# A helical minibinder against a Bacillota VWFA domain

The surface this binder covers, on a VWFA domain-containing protein from Bacillota, is built from helices and their flanking loops. The helices offer aromatic and aliphatic side chains, while the loops add several carboxylates and a proline. The binder, 93 residues long, lays two helices across this patch.

Target sequence: MSKTVNIVVDASGSMAEDDKNAVVKYLLNGICNVMGTPGFDDVEFALYQWGQESKKIDNLEKAKIEFAGRSPLSGLEELKQIIDENQTMIFVSDGNFNSGDKAHIKKMSVNIIPIFVGIDANRTILQDIATEKVVYSVTDFMQAVYECV

Starting binder: DDDDDDDDDDDDDDKKKKKKKKRLKSRFLGAEKRANGTKRMVERTKRFAEREAKKMEEKEAEEFKQKLYQFADNYKNFVKEKKEEAEAELKKQ

All structures and changes in binding come from computation, and none is confirmed by measurement. Each variant carries one substitution in the binder and is compared with the template, the best design up to that point.

## 1. Arg27 to Lys

The binder with Arg27 to Lys should bind far less avidly than the template. Arg27, on the first helix, lies against the target's Asp18 and Asp19, hydrogen-bonding to the former through backbone and forming a salt bridge with the latter. The lysine variant cannot be placed reliably. Charge is conserved, so the reach and shape of the guanidinium probably matter.

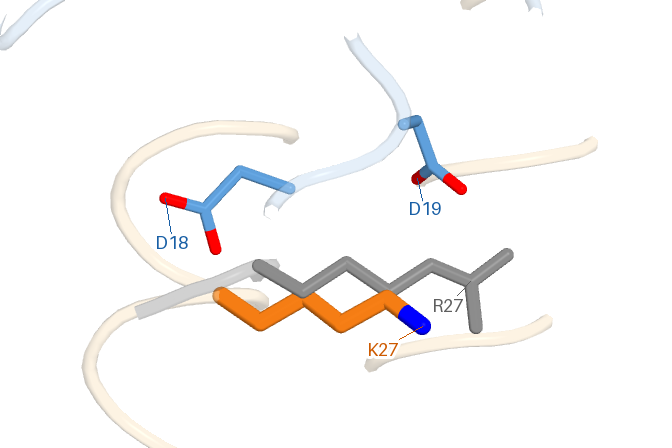
Arg27 to Lys beside target Asp18 and Asp19, with the old side chain gray, the new one orange and target residues blue. The close-ups each come from a single predicted structure, whose polar contacts are dashed; the discussion ignores those that don't recur across predictions.

## 2. Arg34 to Val

Arg34 to Val likely makes a much looser binder. Two turns further along the helix, Arg34 pairs with the target's Asp19 and rests on its Val23. Short, uncharged valine presumably cannot span that distance, and no dependable complex emerges.

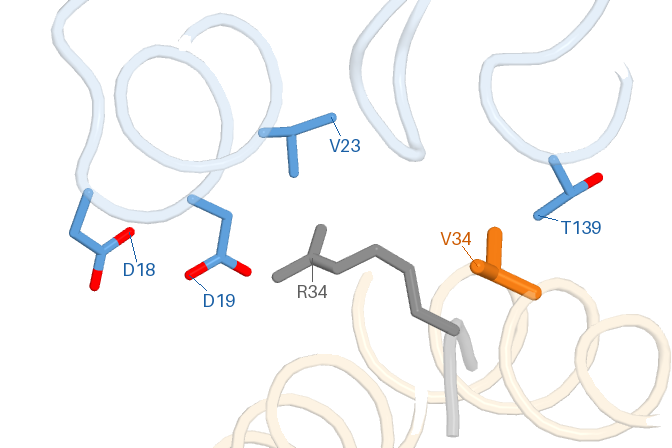
Arg34 to Val near target Asp18, Asp19, Val23 and Thr139.

## 3. Arg27 to His

Arg27 to His is predicted to be detrimental, though less severely than lysine. Histidine hydrogen-bonds to the target's Asp18 and Asp19, but the salt bridge goes. Binder Ser26 also loses Asp18 and Arg34 leaves Val23, while Lys82 picks up Asp19. A mostly neutral imidazole seems only a partial replacement for guanidinium.

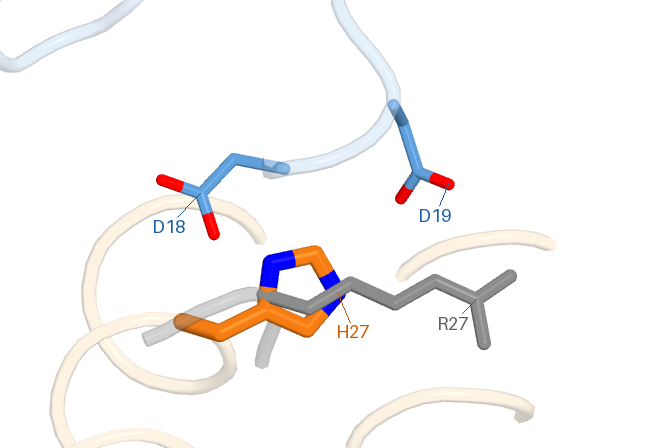
Arg27 to His with target Asp18 and Asp19.

## 4. Phe78 to Tyr

With Phe78 to Tyr, predicted binding worsens sharply. Phe78, on the second helix, nestles against the target's Ala22, Val23 and Tyr26, whereas the variant finds no convincing binding mode. I suspect this largely nonpolar site has neither room nor a partner for the hydroxyl.

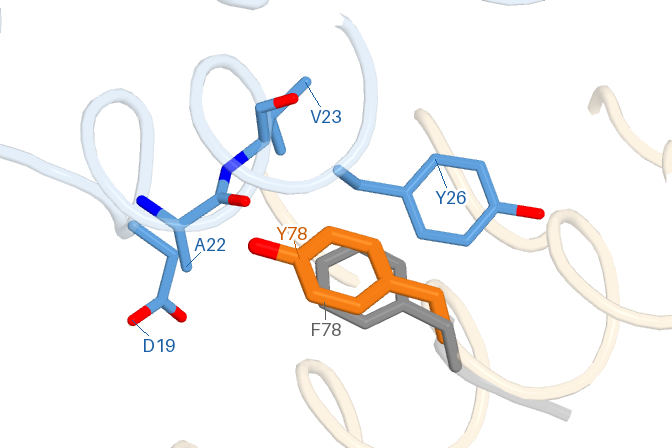
Phe78 to Tyr, laid onto the template's pose, with target Asp19, Ala22, Val23 and Tyr26.

## 5. Leu68 to Ser

The Leu68 to Ser variant is expected to be a weaker binder than the template. Leu68, on the second helix, leans on the target's Met142, which serine only grazes. The likely cost is lost hydrophobic burial.

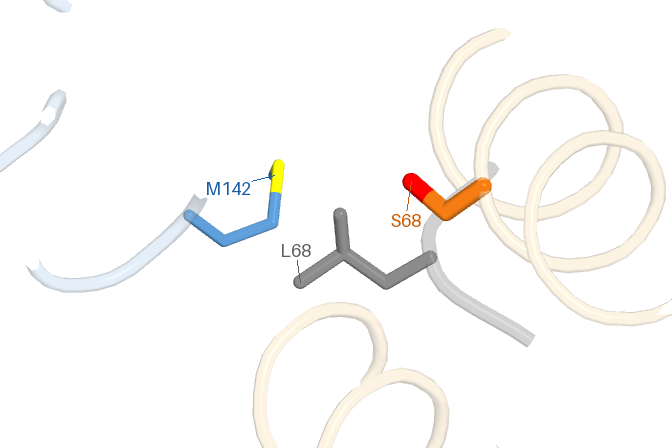
Leu68 to Ser opposite target Met142.

## 6. Phe71 to Tyr

Applied to the template, Phe71 to Tyr is about neutral for predicted binding. Both rings, projecting from the second helix, contact the target's Tyr26, Gly30 and Phe141. A hydrogen bond from the binder's backbone to Tyr26 gives way to one between the new tyrosine and the backbone of Tyr26, apparently an even trade. Phe71 stays.

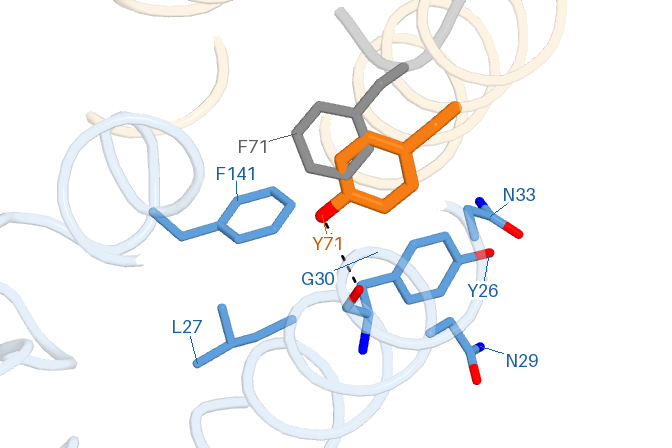
Phe71 to Tyr among target Tyr26, Leu27, Gly30 and Phe141.

## 7. Glu60 to Asp

The binder with Glu60 to Asp should bind more avidly than the template. Either acid, early in the second helix, touches the target's Pro38, so the local contact does not explain the gain. Elsewhere, binder Glu52 reaches the target's Tyr146, Phe64 reaches Phe40, and Phe71 gains Met142 as Phe48 loses it. The shorter side chain may let the helices settle differently. This variant becomes the template.

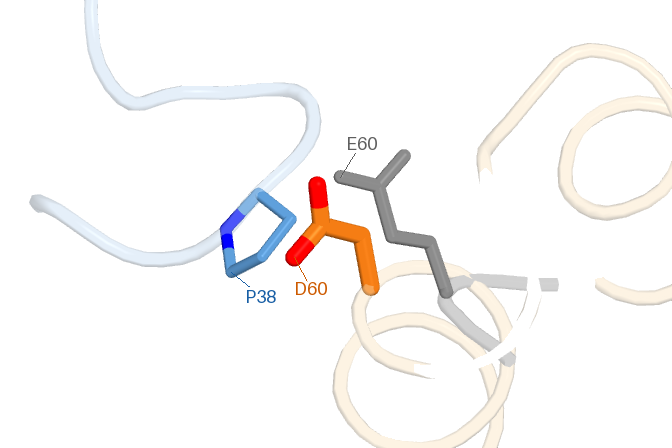
Glu60 to Asp beside target Pro38.

## 8. Phe71 to Tyr, with Asp60 present

Phe71 to Tyr now likely makes a far looser binder. In this template Phe71 contacts the target's Tyr26, Gly30 and Met142, and the tyrosine variant has no trustworthy placement. Since the same substitution was tolerated with Glu60, the ring's altered surroundings may no longer accommodate a hydroxyl.

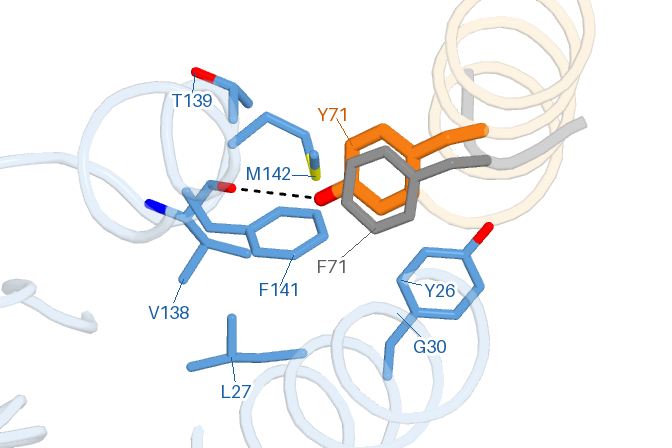
Phe71 to Tyr near target Tyr26, Leu27, Gly30, Phe141 and Met142.

## 9. Phe78 to Leu

The computed verdict on Phe78 to Leu is strongly detrimental. Leucine remains hydrophobic but offers less surface to the target's Ala22, Val23 and Tyr26, and the docking becomes uncertain. Taken with the tyrosine result, this suggests a site that wants a flat, wholly nonpolar ring.

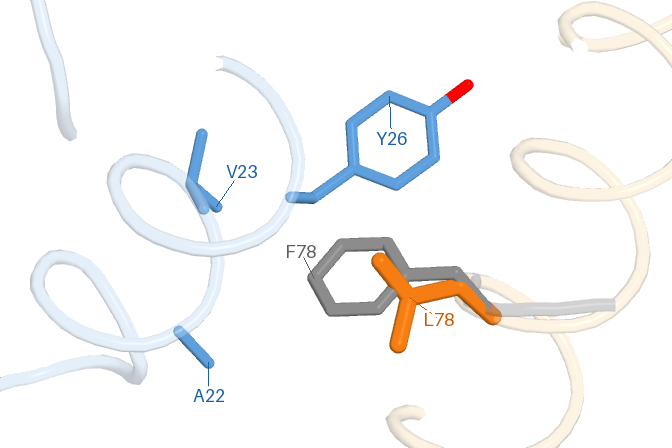
Phe78 to Leu, laid onto the template's pose, with target Ala22, Val23 and Tyr26.

## 10. Phe71 to Met

With Phe71 to Met, modelled binding deteriorates greatly, and no reliable complex forms. The target's Gly30, lacking a side chain, leaves a shallow surface that Phe71 covers along with Tyr26 and Met142. Flexible methionine probably cannot match that fit.

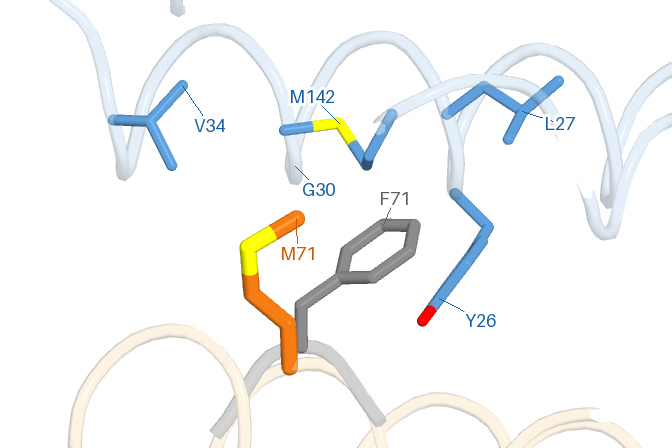
Phe71 to Met, laid onto the template's pose, with target Tyr26, Gly30 and Met142.

## 11. Glu63 to Arg

Set against the template, the Glu63 to Arg variant is predicted to be much weaker. Glu63, on the second helix, lies against the target's Pro38, and with arginine the binder's position is unresolved. The substitution adds bulk and reverses charge, but this modest contact does not explain so large a loss.

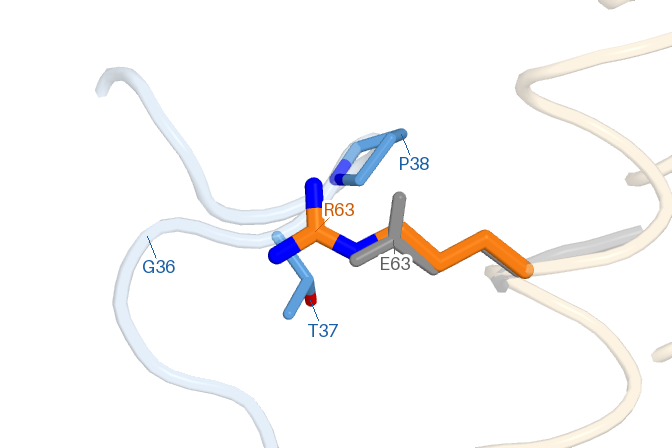
Glu63 to Arg, laid onto the template's pose, beside target Gly36, Thr37 and Pro38.

## 12. Gly30 to Tyr

Gly30 to Tyr strongly disfavors binding in the prediction. The binder's Gly30, on the first helix, only brushes the target's Ile119. Tyrosine contacts Asp18 and Ile119 and hydrogen-bonds to the Ile119 backbone, while binder Phe48 regains Met142. However, Ser26 loses its hydrogen bond to Asp18, and Arg27 no longer lies snugly against Asp18 and Asp19. The ring seems to make its contacts by displacing more valuable ones.

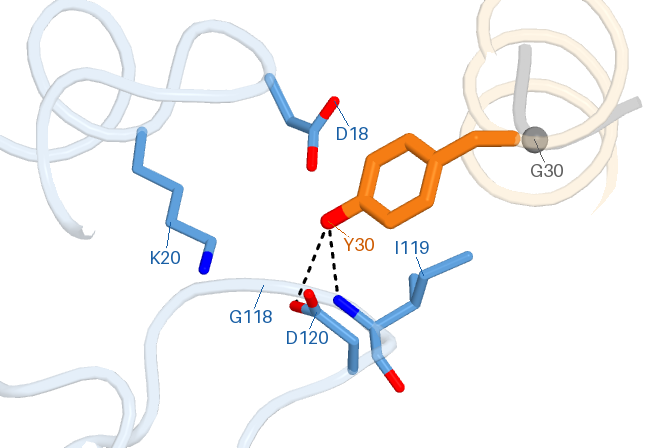
Gly30 to Tyr, with the template laid onto the new pose, near target Asp18, Lys20 and Ile119.

## 13. Arg34 to Tyr

The binder with Arg34 to Tyr should bind far less avidly. Arginine's contacts with the target's Asp19 and Val23 give way to an ill-defined complex. Neither small valine nor large tyrosine serves, which points to a need for a long, flexible, positively charged side chain.

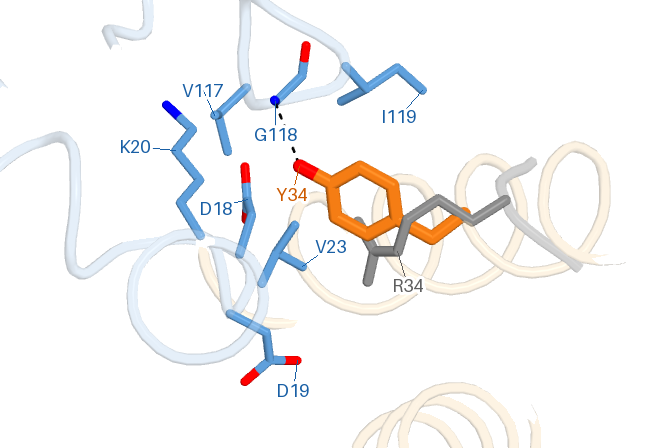
Arg34 to Tyr near target Asp19, Val23 and Ile119.

## 14. Tyr75 to Arg

Tyr75 to Arg likely loosens binding a great deal. Tyr75, on the second helix, sits against the target's Tyr26 and Thr139, with a backbone hydrogen bond to Tyr26. The arginine variant yields no credible arrangement, plausibly because it removes a ring and puts charge among uncharged neighbours.

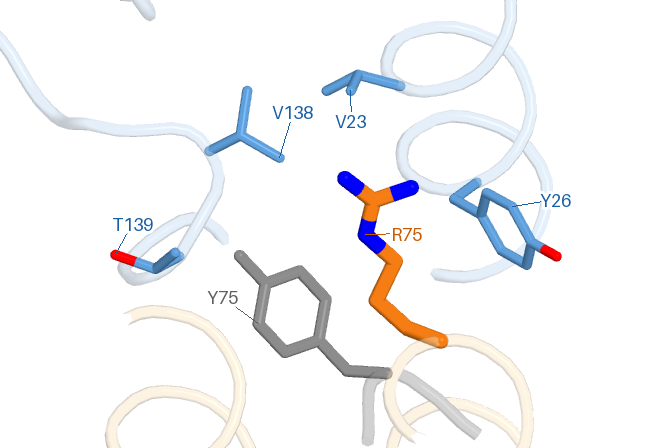
Tyr75 to Arg with target Val23, Tyr26, Val138 and Thr139.

## 15. Glu52 to Asp

Glu52 to Asp is computed to be highly detrimental, leaving the binding mode in doubt. Glu52, late in the first helix, rests on the target's Tyr146. Aspartate may fall short of that ring and is a poorer helix former, though neither point clearly accounts for the size of the loss.

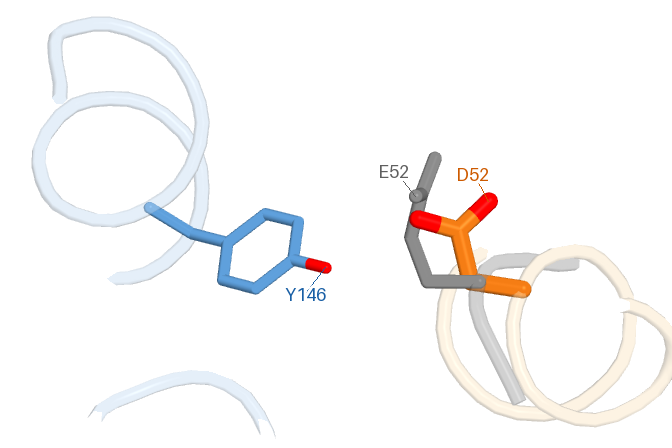
Glu52 to Asp, laid onto the template's pose, beside target Tyr146.

## 16. Glu63 to Tyr

With Glu63 to Tyr, predicted binding falls steeply. A ring could in principle stack on the target's Pro38, which the glutamate touches, but the variant cannot be docked with any certainty. Both arginine and tyrosine add bulk and remove negative charge, and either could be responsible.

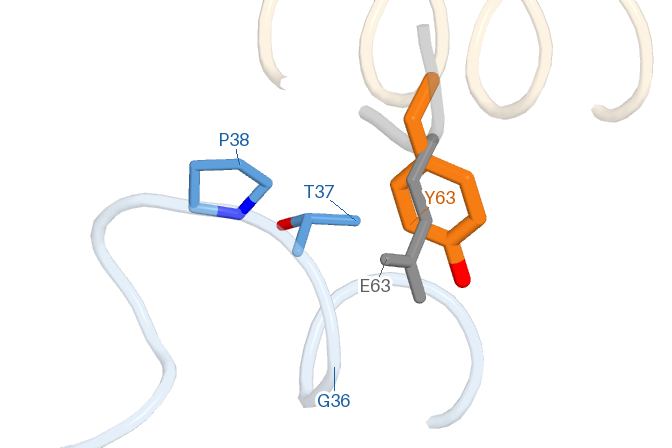
Glu63 to Tyr beside target Gly36, Thr37 and Pro38.

## 17. Ser26 to Arg

The Ser26 to Arg variant is predicted to be a much stronger binder than the template. Serine, on the first helix, only hydrogen-bonds to the target's Asp18. Arginine forms salt bridges with Glu17 and Asp18 and lies along Asp18, Ile119 and Asp120, so its length and charge appear well matched to this acidic corner.

The rest of the interface adjusts. Binder Arg34 exchanges its Asp19 salt bridge for contact with Val138 and a backbone hydrogen bond to Thr139. Leu68 gains the target's Val34, while Lys33 leaves Ile119 and Phe48 leaves Gln143. This variant becomes the template.

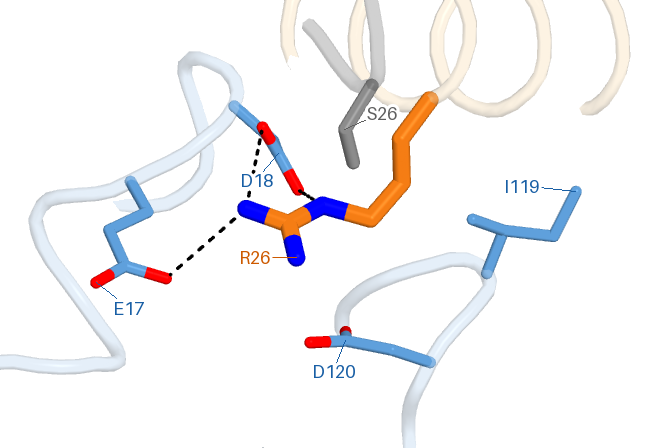
Ser26 to Arg with target Glu17, Asp18, Ile119 and Asp120.

## 18. Asn74 to Gly

Applied to this template, Asn74 to Gly disfavors predicted binding. Asn74, on the second helix, makes a backbone hydrogen bond with the target's Tyr26, which glycine scarcely reaches. Binder Arg26 loses Ile119, and Arg34 loses Val138 and its bond to Thr139. New contacts from Lys33, Arg44 and Glu63 apparently do not compensate, and glycine may also loosen the helix.

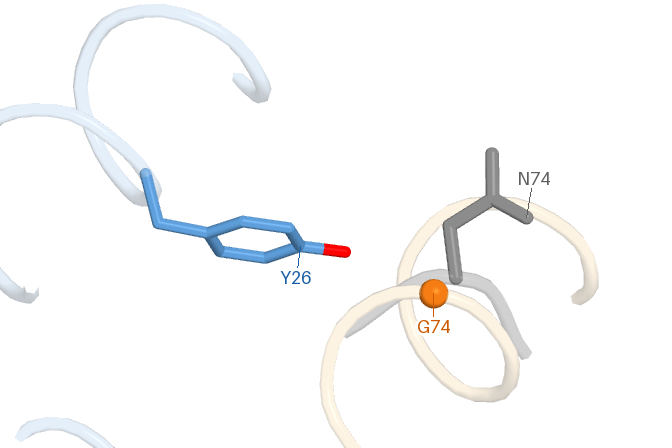
Asn74 to Gly beside target Tyr26.

## The resulting design

The best design carries Glu60 to Asp and Ser26 to Arg. It is predicted to bind far better than the starting binder, through a confidently modelled interface.

Final binder: DDDDDDDDDDDDDDKKKKKKKKRLKRRFLGAEKRANGTKRMVERTKRFAEREAKKMEEKDAEEFKQKLYQFADNYKNFVKEKKEEAEAELKKQ

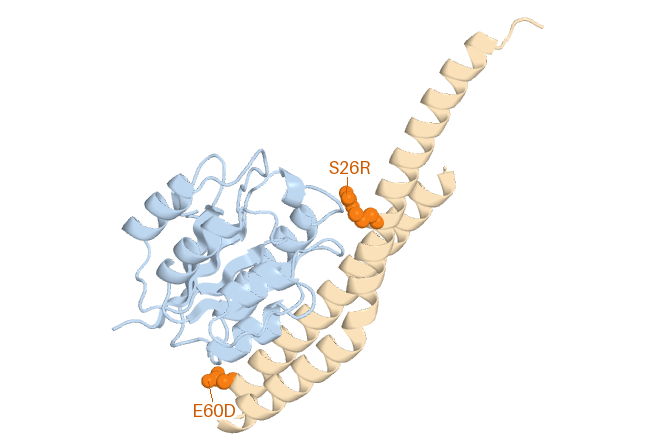
The whole final complex, with the target pale blue, the binder pale orange and the side chains that differ from the start as orange spheres.

## What this target wants

The predictions favor arginines along the binder's first helix. Arg26 and Arg27 engage the target's acidic Glu17 to Asp19 loop, and Arg34 stretches across Val23, Val138 and Thr139. Arg40 pairs with the target's Asp140, although that position is untested.

On the second helix they favor aromatic rings, with Phe71, Tyr75 and Phe78 covering the target helix from Ala22 to Gly30. Hydrophobic Leu68 and hydrogen-bonding Asn74 support them. Near the target's Pro38, aspartate is preferred at binder position 60 and glutamate at 63. Glutamate also fares better than aspartate at 52, though the contacts explain these preferences poorly.

The models argue against replacing Arg27 or Arg34, putting a large ring at binder position 30, charge at 75 or glycine at 74, and exchanging Phe71 or Phe78 for aliphatic residues. Even an added hydroxyl on those phenylalanines is risky, and a substitution tolerated in one template may be costly in the next.